The target is the DUF86-containing protein from Desulfofervidus auxilii.

Target sequence: MILKERIIKERVKELKEVIENLKEISQLSQDEFVSSYKHYWLAERGLQLAAEILFDIGNHILAGYYKISAKDYEDILDKLKEMKVISPNLRNRLLGLGGFRNILVHEYLIIDRNKIYDELKTGLIDFEDFIKETISWLKKVK

Starting nanobody, numbered sequentially like the target: DVQLQESGGGLVQAGGSLRLSCAASGSISSISQLGWWRQAPGKEREFVARIWMEDVTVLADSVKGRFTISIDSAENTLALQMNRLKPEDTAVYYCFARRGREYWGQGTQVTVSS

The structures and binding effects that follow are a model's predictions, plausible guesses that have not been measured.

Q: In the binder's CDR2, R50 lies against target R93 and hydrogen-bonds to the backbone of N92, R93 and L95. Is R50F predicted to leave binding intact?

A: No, it is predicted to impair binding, and the parent sequence stays. The model cannot place this design reliably. Phenylalanine has no side-chain hydrogen-bond donors, and the starting interface may depend on those of arginine.

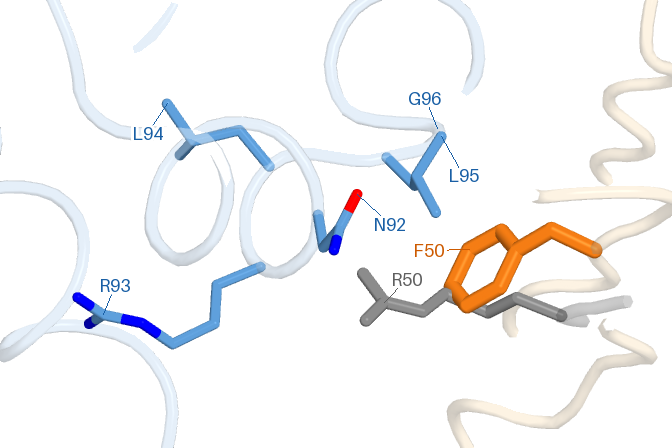
R50F beside target residues N92 to G96, with the old side chain gray, the new one orange and the target's residues blue. The close-ups each come from a single predicted structure, whose polar contacts are dashed; some don't hold up in repeat predictions, and the text doesn't count them.

Q: R99, in CDR3, forms a salt bridge with target D118. Does R99S improve or worsen predicted binding?

A: It improves it, and this design becomes the parent sequence. S99 hydrogen-bonds to D118, and the backbone of binder I31 gains a hydrogen bond to target K115. A short polar side chain may satisfy the aspartate while letting the neighbouring CDR1 settle more easily.

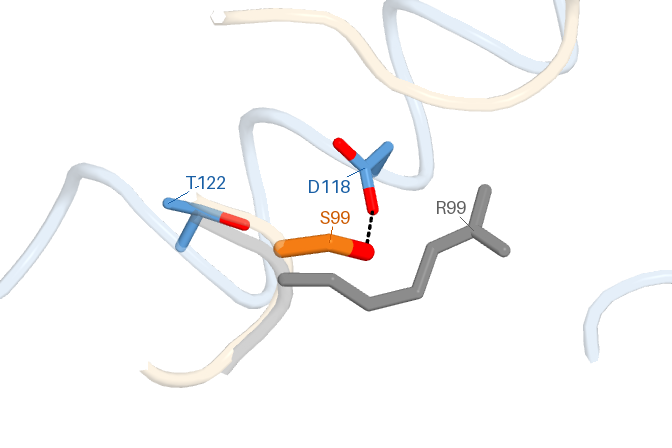
R99S with target D118 and T122.

Q: W52, in CDR2, rests on target G96, L97 and F100. How does W52R affect the computed favourability of binding?

A: It goes up, and the replacement is carried forward. R52 still touches G96, hydrogen-bonds to the L95 backbone and forms a salt bridge with target E119. Meanwhile binder R50 lets go of target R93. The site looks hydrophobic, but it has polar partners within reach, which probably suits arginine's long stem and charged tip.

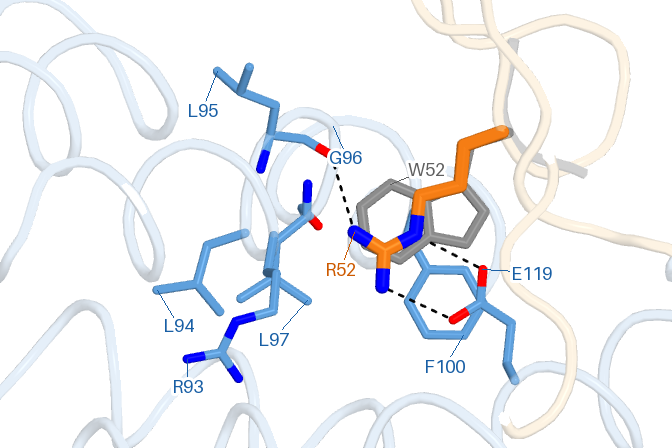
W52R with target R93 to L97, F100 and E119.

Q: V56, also in CDR2, sits against target G96, G99 and I103. Can you explain what V56Q does to modelled binding?

A: It impairs it severely, so valine stays. Q56 touches G99 and I103 but not G96, and binder S29 and M53 lose contacts with target K115 and I116, respectively. The glycines leave a shallow surface that probably suits a compact nonpolar group better than a longer amide.

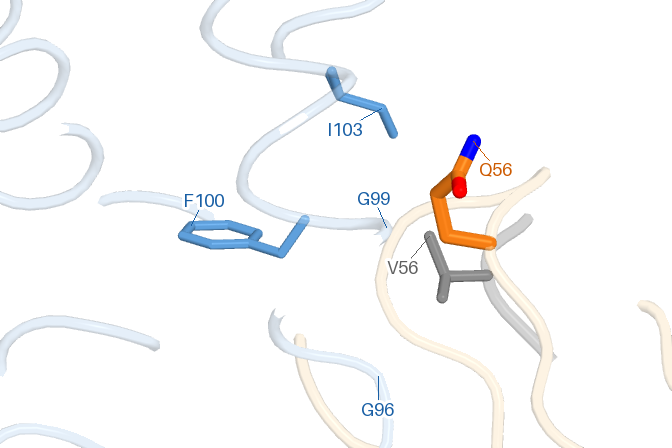
V56Q with target G96, G99, F100 and I103.

Q: S30, in CDR1, only grazes target N114, K115 and D118. Is the S30T design predicted to bind less well than the parent sequence?

A: No, comparable binding is predicted, and the replacement is not kept. T30 brushes the same residues, plus target Q30. The extra methyl group apparently matters little at the rim of the interface.

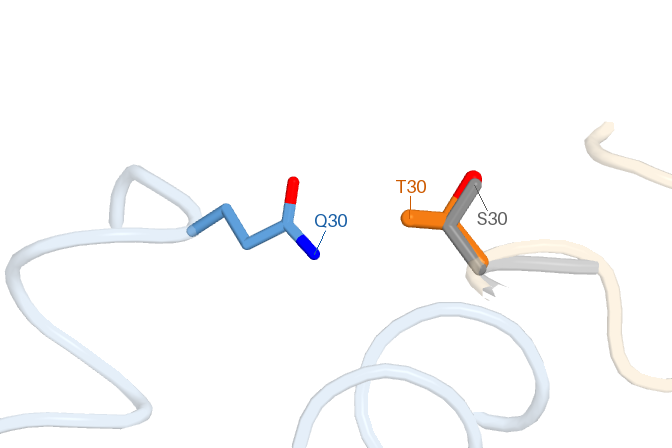
S30T with target Q30.

Q: S32, in CDR1, hydrogen-bonds to target D118 through its backbone, and both touches and hydrogen-bonds to E119. Does S32N leave predicted binding intact?

A: No, it impairs it badly and is dropped. N32 keeps the hydrogen bonds, but its close contacts shift from E119 to K115 and D118. Binder Q33 also sits less closely against E119, and M53 loses target I116. Even a modestly larger side chain may disturb the fit here.

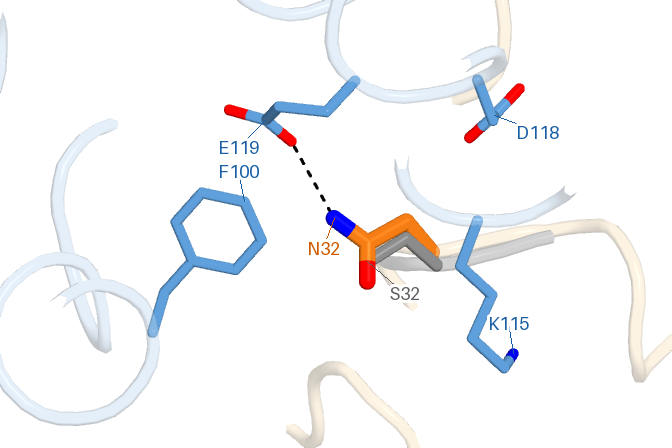
S32N with target F100, K115, D118 and E119.

Q: In the parent sequence, which now carries R99S/W52R, R50 hydrogen-bonds only to the backbone of target N92. Is R50F expected to improve or worsen binding in this setting?

A: It is expected to improve it, and this design becomes the parent sequence. F50 lies against target L95, and binder V58 gains contact with target E74. The same replacement was harmful in the starting nanobody. A likely explanation is that R52 now holds the L95 backbone, leaving position 50 free to cover the leucine side chain, although R99S also distinguishes the two backgrounds.

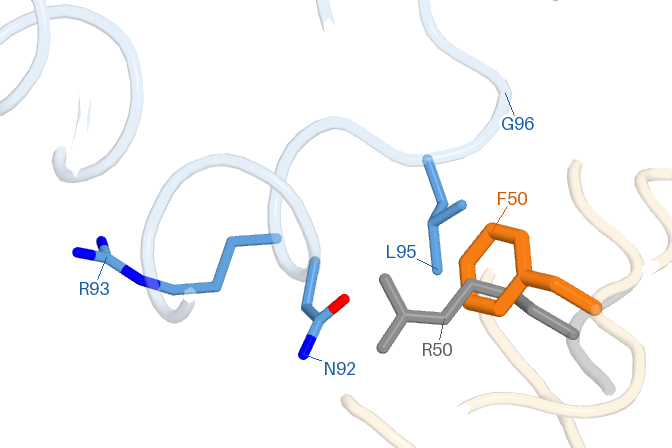
R50F with target N92, R93, L95 and G96.

Q: F50 rests against target L95. How is the predicted favourability of binding affected by F50L?

A: It is essentially unaffected, and phenylalanine stays. L50 makes the same contact, which suggests that covering L95 does not require an aromatic ring.

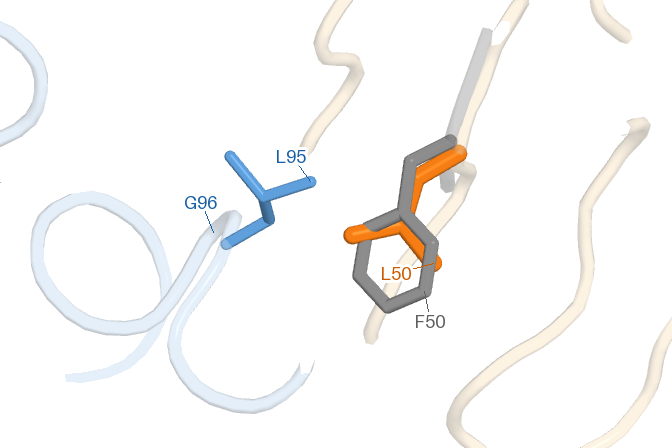
F50L with target L95 and G96.

Q: The backbone of G100, in CDR3, hydrogen-bonds to target T122. What does G100S do to computed binding?

A: It impairs it, so the parent sequence is unchanged. S100 only skims D118 and T122, and the backbone bond to T122 passes to binder S99. Binder R52 and M53 lose contact with target L97 and I116, respectively. Adding a side chain probably alters how the loop lies against the helix.

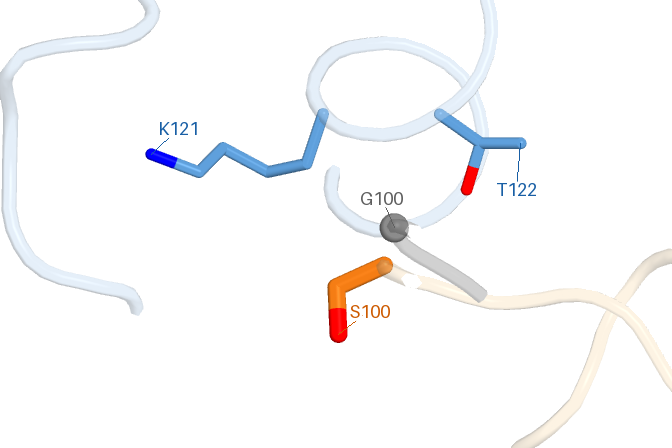
G100S with target K121 and T122.

Q: S32 meets target D118 with its backbone and also hydrogen-bonds to E119. Is weaker binding expected from the S32K design?

A: Yes, much weaker binding is expected, and serine stays. K32 forms a salt bridge with E119 and a hydrogen bond to T122, but the backbone bond to D118 disappears, as does the hydrogen bond from binder Q33 to E119. Accommodating the long side chain seems to cost more than the charge pair returns.

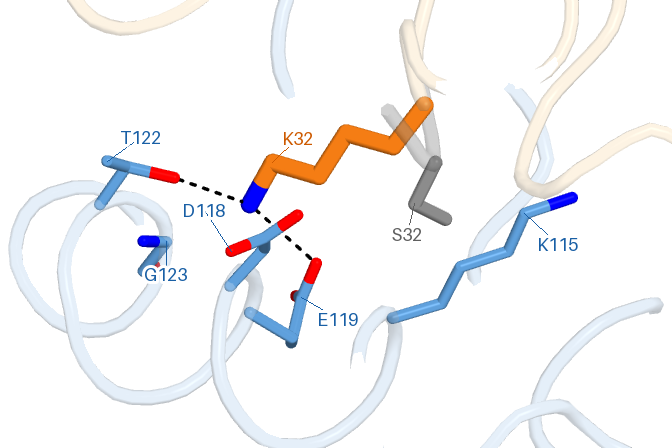
S32K with target K115, D118, E119, T122 and G123.

Q: R98, in CDR3, forms a salt bridge with target D126 and lies against T122 and the similarly charged R93. Is binding predicted to survive R98I?

A: No, the predicted loss is large, and the design is discarded. No dependable bound arrangement emerges. Isoleucine would remove the repulsion from R93, but it cannot pair with D126, which is probably the more important interaction.

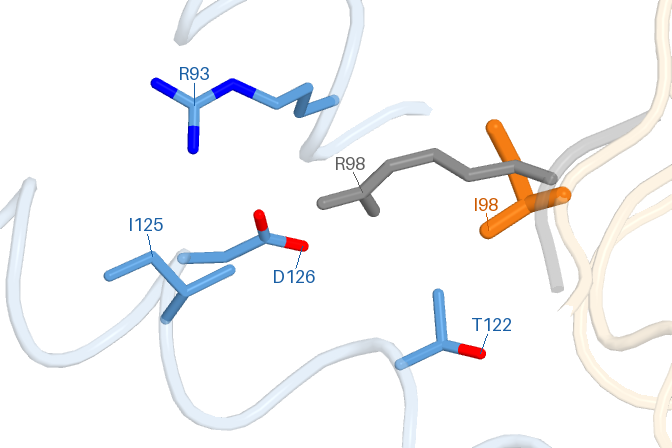
R98I laid onto the parent sequence's pose, with target R93, T122, I125 and D126.

Q: D55, in CDR2, sits near target E107, another negative charge. Does D55G improve or worsen modelled binding?

A: It worsens it, so aspartate stays. G55 has no consistent contact with the target. Removing a repulsion should help, and the contacts do not explain the result. Glycine may simply make the loop too flexible.

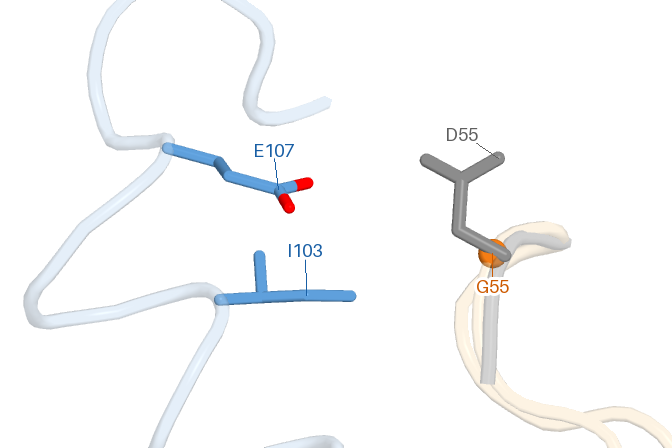
D55G with target I103 and E107.

Q: R52 touches target G96, L97 and E119, hydrogen-bonds to the L95 backbone and forms a salt bridge with E119. With F50 now in place, how does R52W affect the computed favourability of binding?

A: It falls sharply, and arginine is retained. W52 covers L95, G96, L97, F100 and E119 and even hydrogen-bonds to E119, but the salt bridge and the bond to the L95 backbone are gone. Broader contact apparently cannot make up for them.

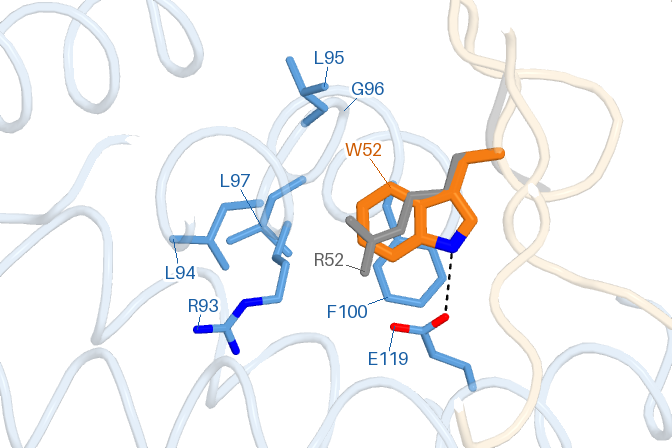
R52W with target R93 to L97, F100 and E119.

Q: Again starting from R52, which links the target's L95 backbone to E119, what does R52I do to predicted binding?

A: It impairs it greatly and is not kept. I52 touches only G96 and F100, and binder V56 loses its contact with G96. Together with the tryptophan designs, this suggests that position 52 needs arginine's polar interactions more than hydrophobic bulk.

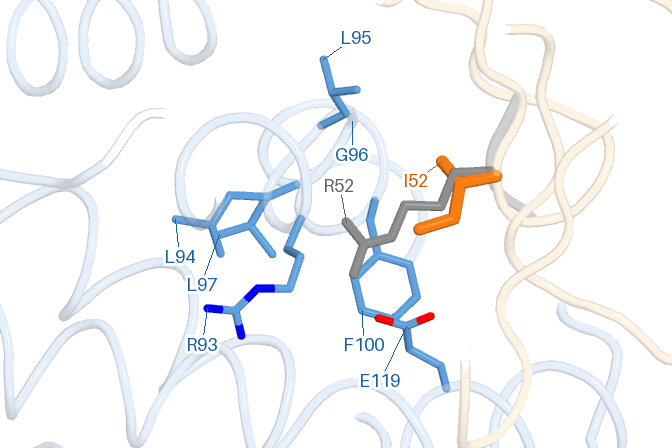
R52I with target R93 to L97, F100 and E119.

Q: G100 offers its backbone to target T122 for a hydrogen bond. Would the G100L design be expected to bind less well than the parent sequence?

A: Yes, far weaker binding is expected, and glycine stays. The model finds no trustworthy placement for the binder. Since serine does harm and leucine does more, the loop probably has little room for a side chain here, or needs a backbone shape that favours glycine.

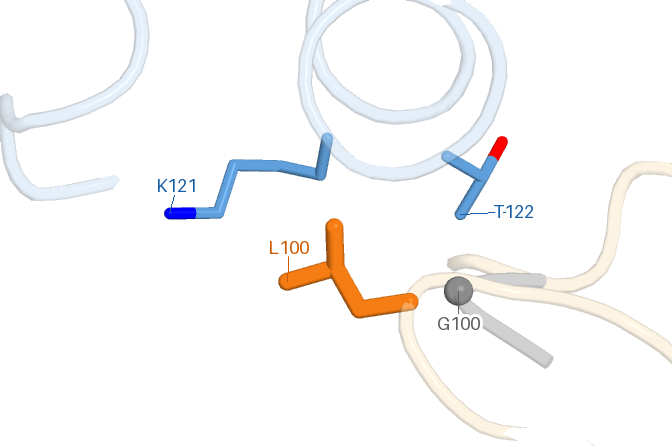
G100L with target K121 and T122.

Q: R98 runs alongside target R93 and T122 and pairs with D126. Does R98M leave modelled binding intact?

A: No, it damages it severely, and the parent sequence stands. The complex again cannot be modelled with any certainty. Methionine mimics much of arginine's flexible stem, so the charged end is the likely missing ingredient.

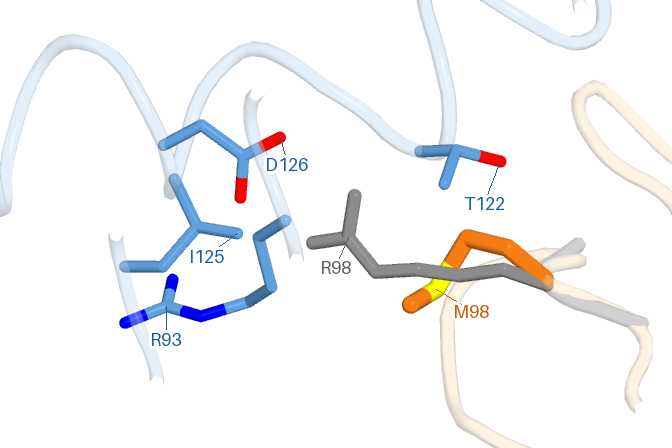
R98M laid onto the parent sequence's pose, with target R93, T122, I125 and D126.

Q: F50 covers target L95. Is F50V predicted to improve or worsen binding?

A: Neither; it looks neutral and is not adopted. V50 still reaches L95, while binder V58 loses target E74 and binder Q33 draws closer to target E119. Nonpolar side chains of quite different sizes seem to serve here.

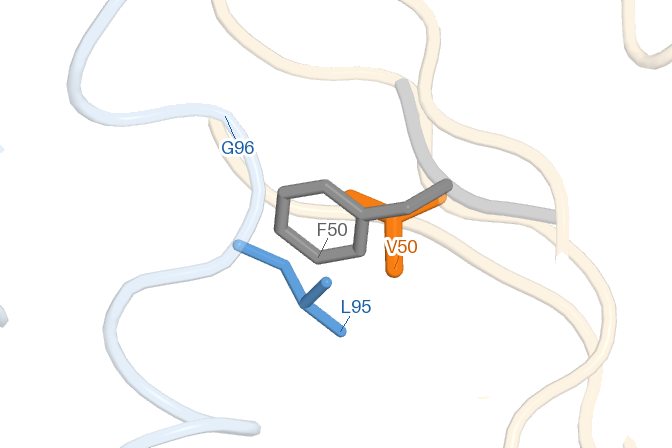
F50V with target L95 and G96.

Q: S32 sits against target E119 and hydrogen-bonds to it and to D118. How is the predicted favourability of binding affected by S32R?

A: It drops steeply, so serine remains. R32 forms a salt bridge with E119 and hydrogen-bonds to T122, but loses the backbone bond to D118. Binder S29 and Q33 also lose their hydrogen bonds to target K115 and E119, respectively. As with asparagine and lysine, a larger residue appears to unsettle CDR1.

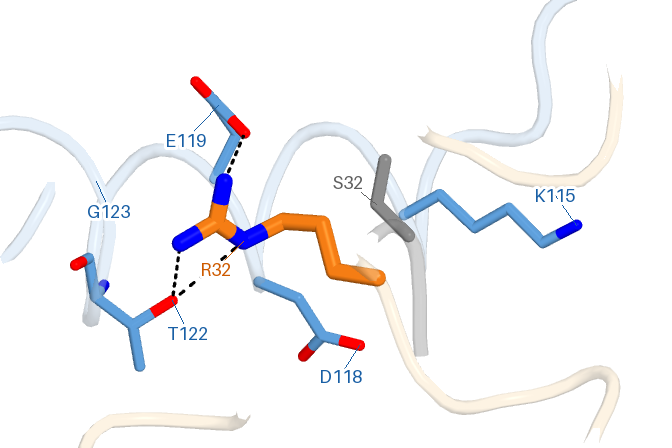
S32R with target K115, D118, E119, T122 and G123.

The best design carries R50F/W52R/R99S. It is predicted to bind far better than the starting nanobody, and its interface is modelled with confidence.

Final sequence: DVQLQESGGGLVQAGGSLRLSCAASGSISSISQLGWWRQAPGKEREFVAFIRMEDVTVLADSVKGRFTISIDSAENTLALQMNRLKPEDTAVYYCFARSGREYWGQGTQVTVSS

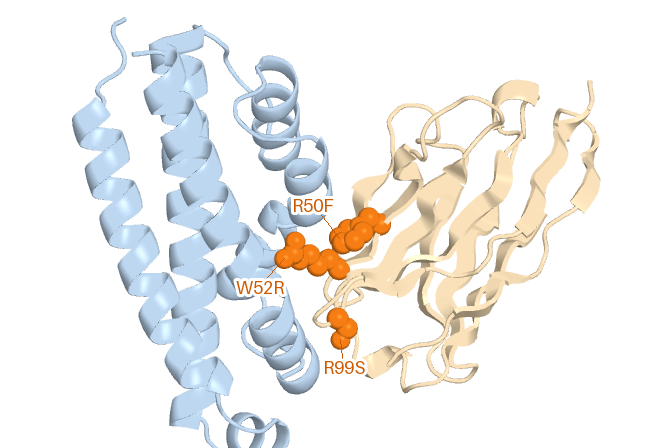
The final complex, with the target pale blue, the binder pale orange and the side chains that differ from the start as orange spheres.

The predictions favour a binder that covers the target's nonpolar patch from L95 to I103 and makes well-placed polar contacts from K115 to D126. Arginine is preferred at binder position 52, linking the L95 backbone to E119, and at 98, pairing with D126. With R52 and S99 present, position 50 is best nonpolar, and phenylalanine, leucine and valine serve about equally against L95. Compact V56 suits the surface at target G96 and G99. Binder W37, F47 and V58 also surround L95, while M53 covers target F100 and I103 and E54 pairs with K115, although these positions were not varied.

Along the helix bearing target D118, E119 and T122, the predictions favour small binder residues: serine at 32 and 99, and glycine at 100. Position 30 accepts serine or threonine. They disfavour enlarging 32 or 100, making 52 or 98 hydrophobic, putting glutamine at 56 and replacing D55 with glycine. An opposite charge nearby is not enough reason to add a long basic side chain, since lysine and arginine at 32 both reach E119 yet greatly weaken predicted binding.